Scientist: The target is a DUF4174 domain-containing protein from Rhodohalobacter: MKLLLIFTFLPFFAMTQISSTDFRQDQPCTGKEISLESFQWENRILVISASHSDDETYQTQMDRFSSLEDEFLDRDLILISIFNEECSTLNGEAISDSSSQNIRERLSPKENGYSIFLIGKDSSVKLNQDELLEPDELFRVIDRMPMRQREMREGG

The starting minibinder is: NPLENFSIEELEEMLKEIRKKLSEEFYGFDGGEEPSDEEWDRYMKLTKEFKRILRVLREKEAR

Backbone model:
Amino acid sequence: MKLLLIFTFLPFFAMTQISSTDFRQDQPCTGKEISLESFQWENRILVISASHSDDETYQTQMDRFSSLEDEFLDRDLILISIFNEECSTLNGEAISDSSSQNIRERLSPKENGYSIFLIGKDSSVKLNQDELLEPDELFRVIDRMPMRQREMREGG
Amino acid sequence: NPLENFSIEELEEMLKEIRKKLSEEFYGFDGGEEPSDEEWDRYMKLTKEFKRILRVLREKEAR
């Protein structure tokens, strides 16, 4: 009598559609619409992925970067934090859910853990690891790039 | 500034063309290869023009 029991209806497609639509409406992160392409040829990008900003490795990483804003600016380096359980950020400012999803799809970071990516001005991935990146190592990787060395000589 | 005479759509198309040219000629540049002086001069000319156009576009979008 109750064909409403047809919640076992076949198309897993219908299940997927219901789930994704409802969750996006119920959990919107509002913020800038960005893409990694928005920064091509302007900035180098450091992308950190973690489940939440309380992640122990993420916190340690951010502590290691504290007070290095001038070193980041000198290298045209911006920071994107991609979170699963809270709004993702660009230099601490919230970005939209569509932006964070696009970045996840491009980089395929570790789903339930810490990942860090360095992206050059040419949009290629220069470094990808699942462990903390020491600032001195980050800066050495950038400063060995011929384009960076030329920038430093030309006053850039 | 002649760039002020272009619409947002025209500036976006100009950026797309410069980005395509940069990607075709200079992909990998920011990581591995020592540029020649000629390559550097072309790169700097294109990236300077790209940044000039992008600045005007951002200013128009903020209006």

All structures and outcomes here are computed predictions, with no binding measured.

What does R19N+F29W+F50L in the binder do to the interaction?

Colleague: Nothing notable; the predicted interaction holds, and the starting design remains the incumbent. Binder R19 hydrogen-bonds to target Q40, whereas the shorter N19 only grazes target W41. Binder positions 29 and 50 keep their target partners, M147 and W41 respectively.

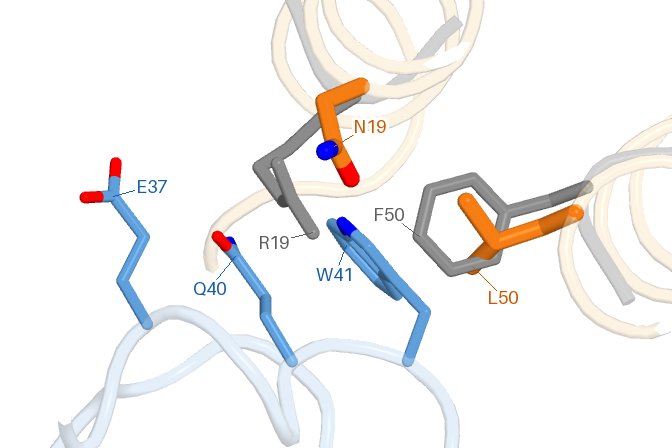
R19N and F50L near target E37, Q40 and W41, with old side chains gray, new ones orange and target residues blue. Only one of the repeated predictions is pictured each time, with dashes for its possible hydrogen bonds; the text counts only contacts that most of the models share.

Scientist: If F50L goes in alone, what happens to binding?

Colleague: Predicted binding increases greatly, making this variant the incumbent. In the binder's second helix, L50 still lies against target W41, while binder R19 trades its hydrogen bond to target Q40 for one to the S38 backbone. The smaller leucine may fit the tryptophan ring better, and R19N, F29W or both apparently cancel that benefit in the first variant.

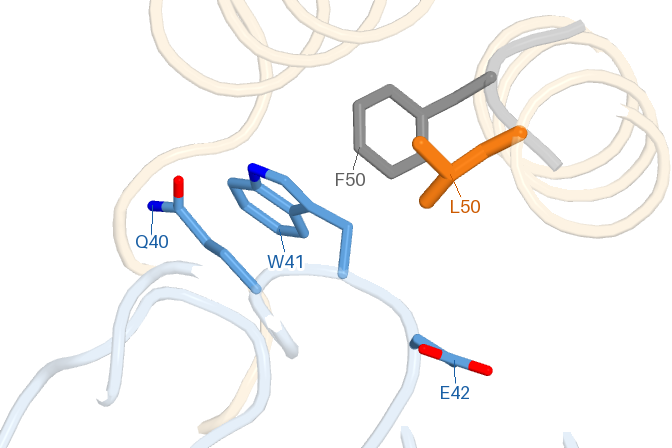
F50L beside target Q40, W41 and E42.

Scientist: How would you categorise F26W+D37E+L54V for affinity?

Colleague: Strongly affinity-reducing, as modelled. Binder position 26, in the first helix, still meets target W41. In the second, 37 keeps its salt bridge to target R150 and 54 stays against target E42. These contacts don't explain the drop.

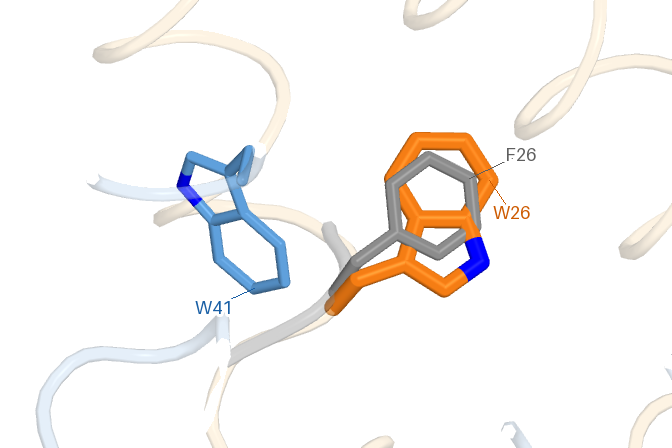
F26W beside target W41.

Scientist: Say what F26Y+E34I+L50K does to the interaction.

Colleague: It loosens the predicted interaction severely, leaving no reliable bound arrangement. The incumbent's F26 and L50 both touch target W41, and its loop residue E34 pairs with target R153. Burying lysine's charge beside the tryptophan is plausibly costly, though its effect isn't isolated.

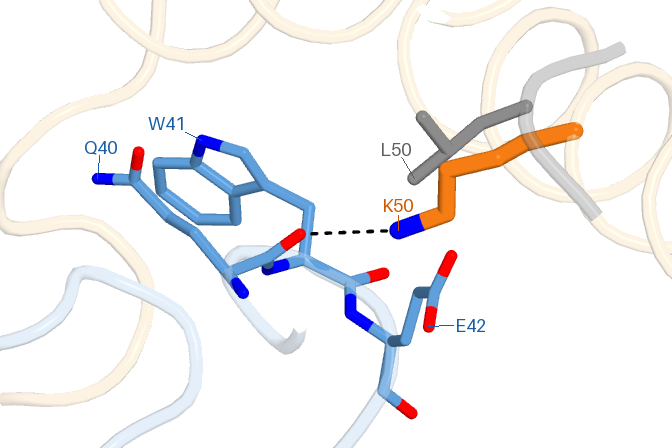
L50K with target Q40, W41 and E42.

Scientist: What happens to binding with R19H+F26L+W40E?

Colleague: Computed binding falls sharply, and the binder's placement becomes uncertain. In the incumbent, R19 and F26 contact target W41, while binder W40 lies across R150, E151 and E154 on a target helix. Glutamate there would replace a broad ring with a negative charge near two acidic residues, which may contribute.

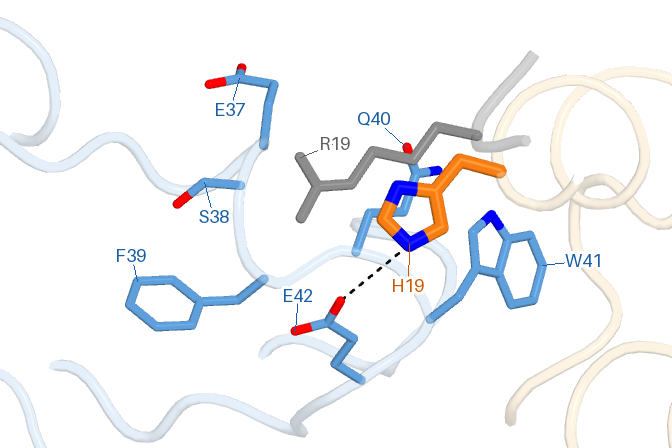
R19H with target S38, Q40 and W41.

Scientist: Categorise R19S+L22Y+W40E.

Colleague: Predicted to be strongly affinity-reducing, again without a dependable complex. Serine is probably too short for binder R19's hydrogen bonds to the target backbone at S38 and Q40, and tyrosine may crowd the spot where binder L22 meets target W41. W40E recurs, making it a suspect, but never appears alone.

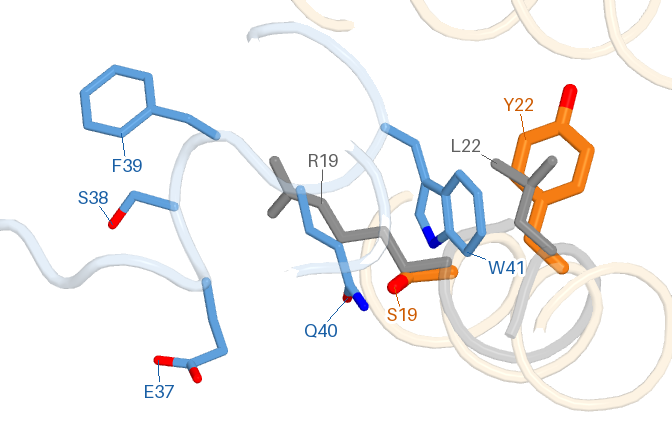
R19S and L22Y laid onto the earlier design's pose, near target S38, Q40 and W41.

Scientist: What does E34M+D37Y+L54M do to the interaction?

Colleague: It loosens the modelled interaction. Binder M34 touches target P146 instead of pairing with R153, Y37 gives up the salt bridge to target R150, and M54 only brushes target S38 and E42. A new hydrogen bond from binder P35's backbone to target R150 seems too little compensation for the lost charge pairing.

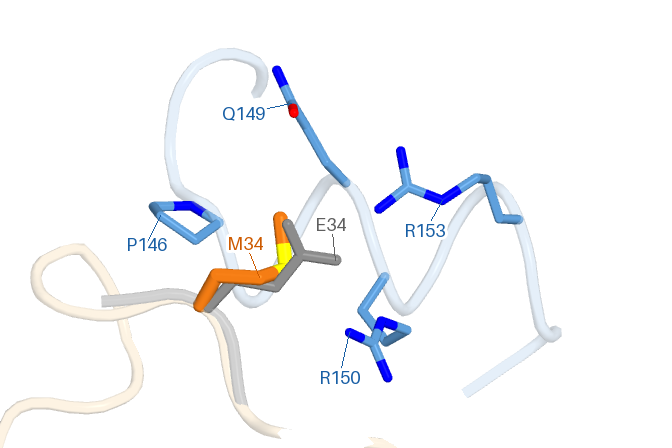
E34M among target P146, Q149, R150 and R153.

Scientist: Suppose F26I+D30L+E34I is introduced. What happens to binding?

Colleague: Binding is predicted to decrease. Binder I26 loses steady contact with target W41. In the binder's loop, L30 rests on target D122 and I34 on target P146, Q149 and R150, but the salt bridges to target R44 and R153 disappear. Nonpolar contact may be a poor exchange near these basic residues.

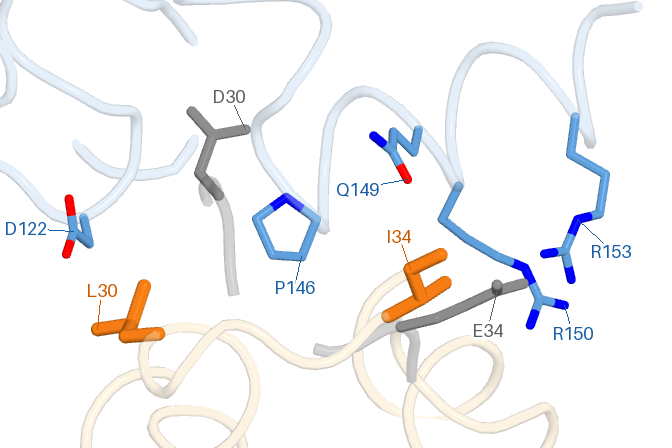
D30L and E34I near target D122, P146 and R153, with the old binder laid onto the new pose.

Scientist: Which category fits R19N+D30F+Y43F?

Colleague: Affinity-reducing, by prediction. Binder N19 loses the hydrogen bonds to the target backbone, and F30 leaves target R44, K121 and K126 for M147. Binder F43, in the second helix, retains target W41 and M147, so the lost polar contacts are the likelier cause.

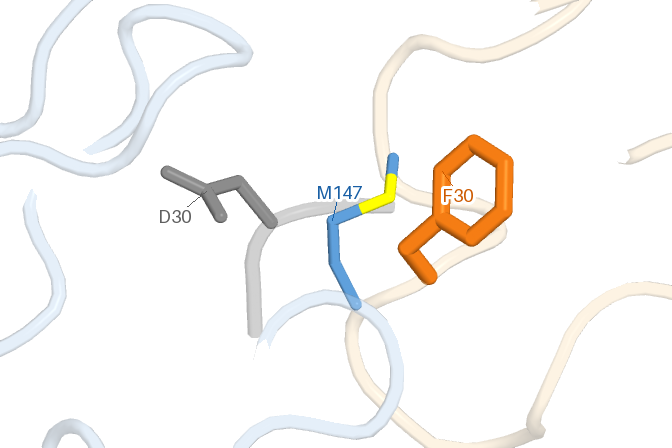
D30F beside target M147, with the old binder laid onto the new pose.

Scientist: Say what E34P+Y43F+R58L does to the interaction.

Colleague: It loosens the computed interaction greatly. Binder P34 touches target P146 but cannot form a salt bridge with R153, and L58, late in the second helix, loses the bridge to target E42. Binder F43 again keeps its partners, which suggests the missing charges matter more.

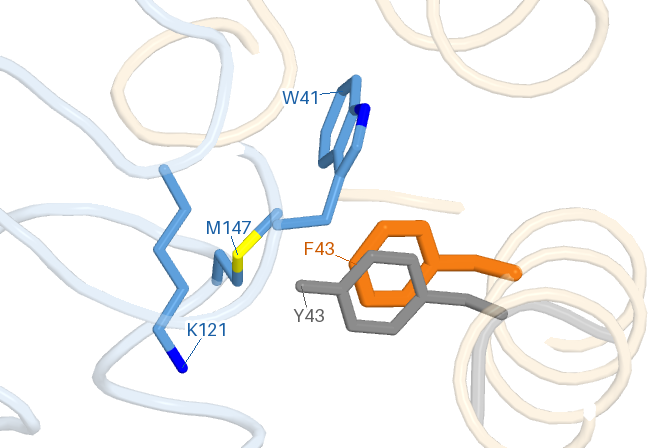
Y43F with target W41, K121 and M147.

Scientist: How does binding respond to R19K+D37E+L54V?

Colleague: Predicted binding increases, and this variant becomes the incumbent. Binder K19 keeps the hydrogen bonds to the target backbone and adds a salt bridge to target E42. Binder E37 and V54 retain target R150 and E42, although binder D30 loses its bridge to target R44. Lysine's new pairing may help, since the same two companions fare badly with F26W, but R19K isn't isolated.

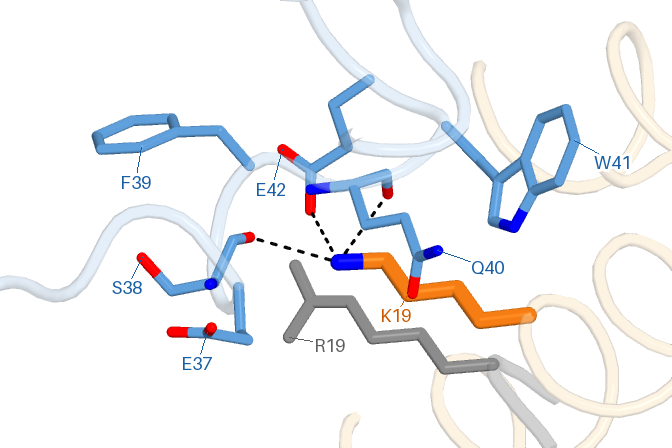
R19K beside target S38, Q40, W41 and E42.

Scientist: Categorise L22M.

Colleague: Affinity-reducing, as computed. Binder M22 still contacts target W41, but the binder shifts: its D30 and W40 leave target P146 and its Y27 leaves target D122, despite new contacts with target Q40 and E154. Branched leucine may seat the first helix better than flexible methionine.

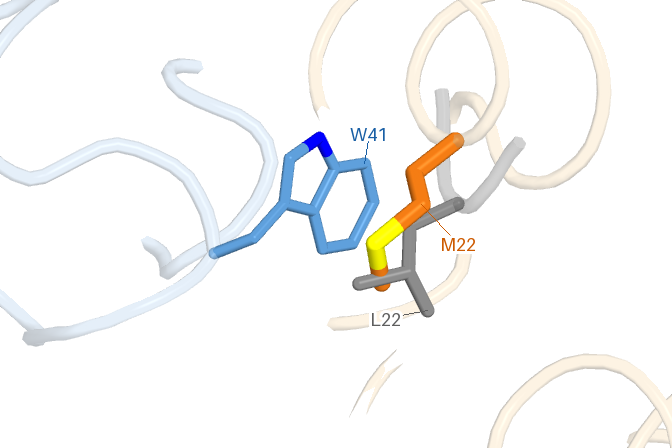
L22M beside target W41.

Scientist: What does S23T+F26W+K48R do to the interaction?

Colleague: It tightens the predicted interaction, so all three substitutions carry forward. Binder T23 preserves a hydrogen bond to target W41, and the larger W26 spans target W41 and M147. Binder R48 just reaches target E154, where lysine has no steady partner. The wider ring may help, though its earlier poor showing suggests that context matters.

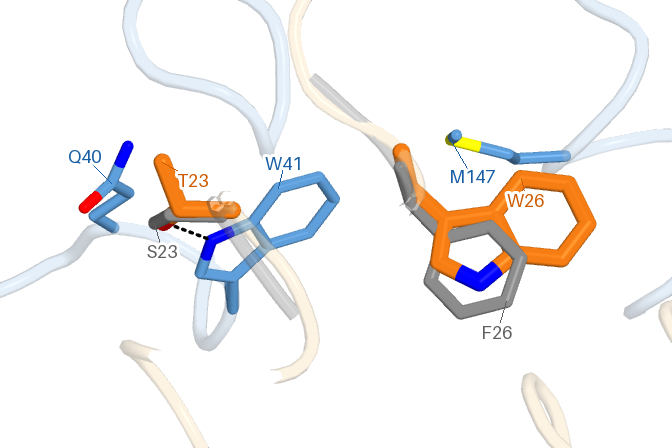
F26W and S23T with target Q40, W41 and M147.

Scientist: With T23M+E37T+W40F, what happens to binding?

Colleague: Expected binding drops steeply, with no trustworthy placement. Methionine lacks binder T23's hydroxyl for bonding to target W41, threonine lacks binder E37's charge for target R150 and R153, and phenylalanine offers less surface than binder W40 to target P146, M147 and R150. Any of these could contribute.

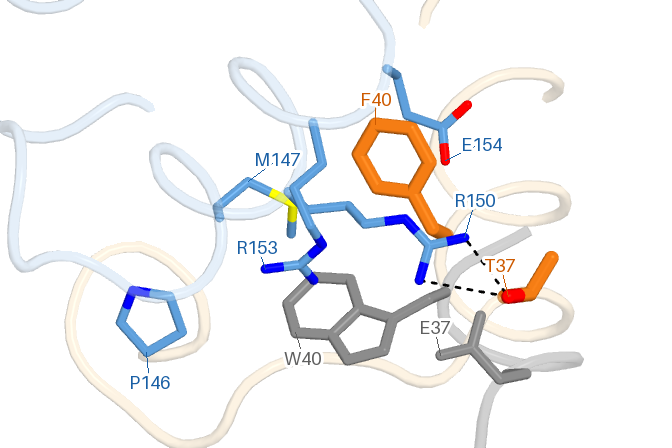
W40F and E37T with target P146, M147, R150 and R153.

Scientist: How would you class M44W+K51Y+V54Y?

Colleague: Strongly affinity-reducing in the prediction, which finds no convincing complex. In the incumbent's second helix, M44 lies against target R150, E151 and E154, K51 pairs with target D76, and V54 meets target E42. Three bulky rings may overcrowd this face, and tyrosine also removes lysine's charge.

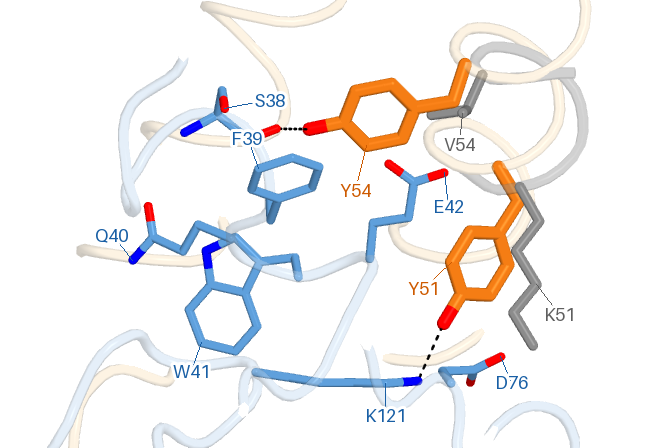
K51Y and V54Y with target E42, D76 and K121.

Scientist: Say what K19R+Y43N+V54P does to the interaction.

Colleague: It loosens the modelled interaction drastically, leaving the binder's position unresolved. Asparagine removes binder Y43's ring from target M147, and proline probably distorts the helix where binder V54 meets target E42. Earlier incumbents tolerate R19, so the other two substitutions look more suspect.

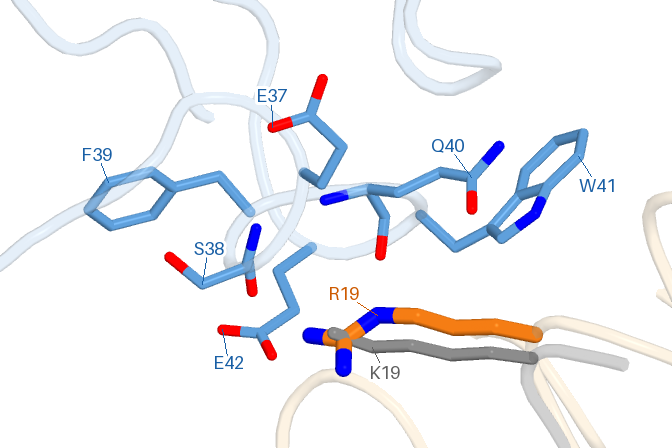
K19R laid onto the earlier design's pose, near target S38, Q40, W41 and E42.

Scientist: What happens to binding with L15I+Y43F+T47S?

Colleague: Predicted binding increases, giving a new incumbent. Binder F43 touches target W41 as well as M147, whereas the tyrosine it replaces reaches only M147. Binder S47 newly skims target M147, and I15, like leucine, only grazes target E42. Binder W26 gains target D122 as Y27 and G28 release it. Trimming 43 and 47 may let the rings settle closer, but Y43F also occurs in two poorer variants, so the credit belongs to the set.

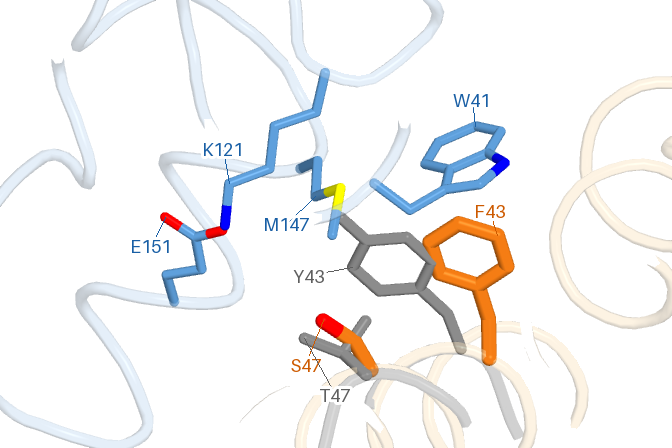
Y43F and T47S with target W41, K121, M147 and E151.

Scientist: Which design is best overall?

Colleague: This incumbent, predicted to bind far better than the start. It carries L15I+R19K+S23T+F26W+D37E+Y43F+T47S+K48R+F50L+L54V, and its sequence is: NPLENFSIEELEEMIKEIKKKLTEEWYGFDGGEEPSEEEWDRFMKLSRELKRIVRVLREKEAR

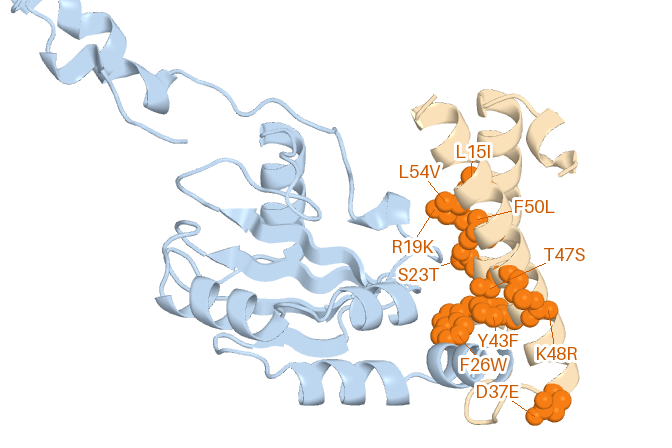
The final complex, with the target pale blue, the binder pale orange and side chains that differ from the start as orange spheres.

Scientist: What does this target want from a binder?

Colleague: The predictions favor a nonpolar cradle for target W41, made of binder L22, W26, F43 and L50, with a hydrogen bond from T23. The cleanest evidence is for leucine, over phenylalanine at 50 and over methionine at 22. A second patch lays binder W40's broad ring and M44's flexible chain along the target helix from P146 to E154.

Around these they favor complementary charges: binder K19 and R58 for target E42, with compact V54 alongside; binder E37 for target R150 and R153; binder R48 for target E154; and binder K51 for target D76.

They disfavor trading salt bridges for nonpolar side chains, putting a charge at binder 50, shrinking binder W40, and adding proline or several bulky rings to the second helix. Those cautions come from combined substitutions, so each is an inference.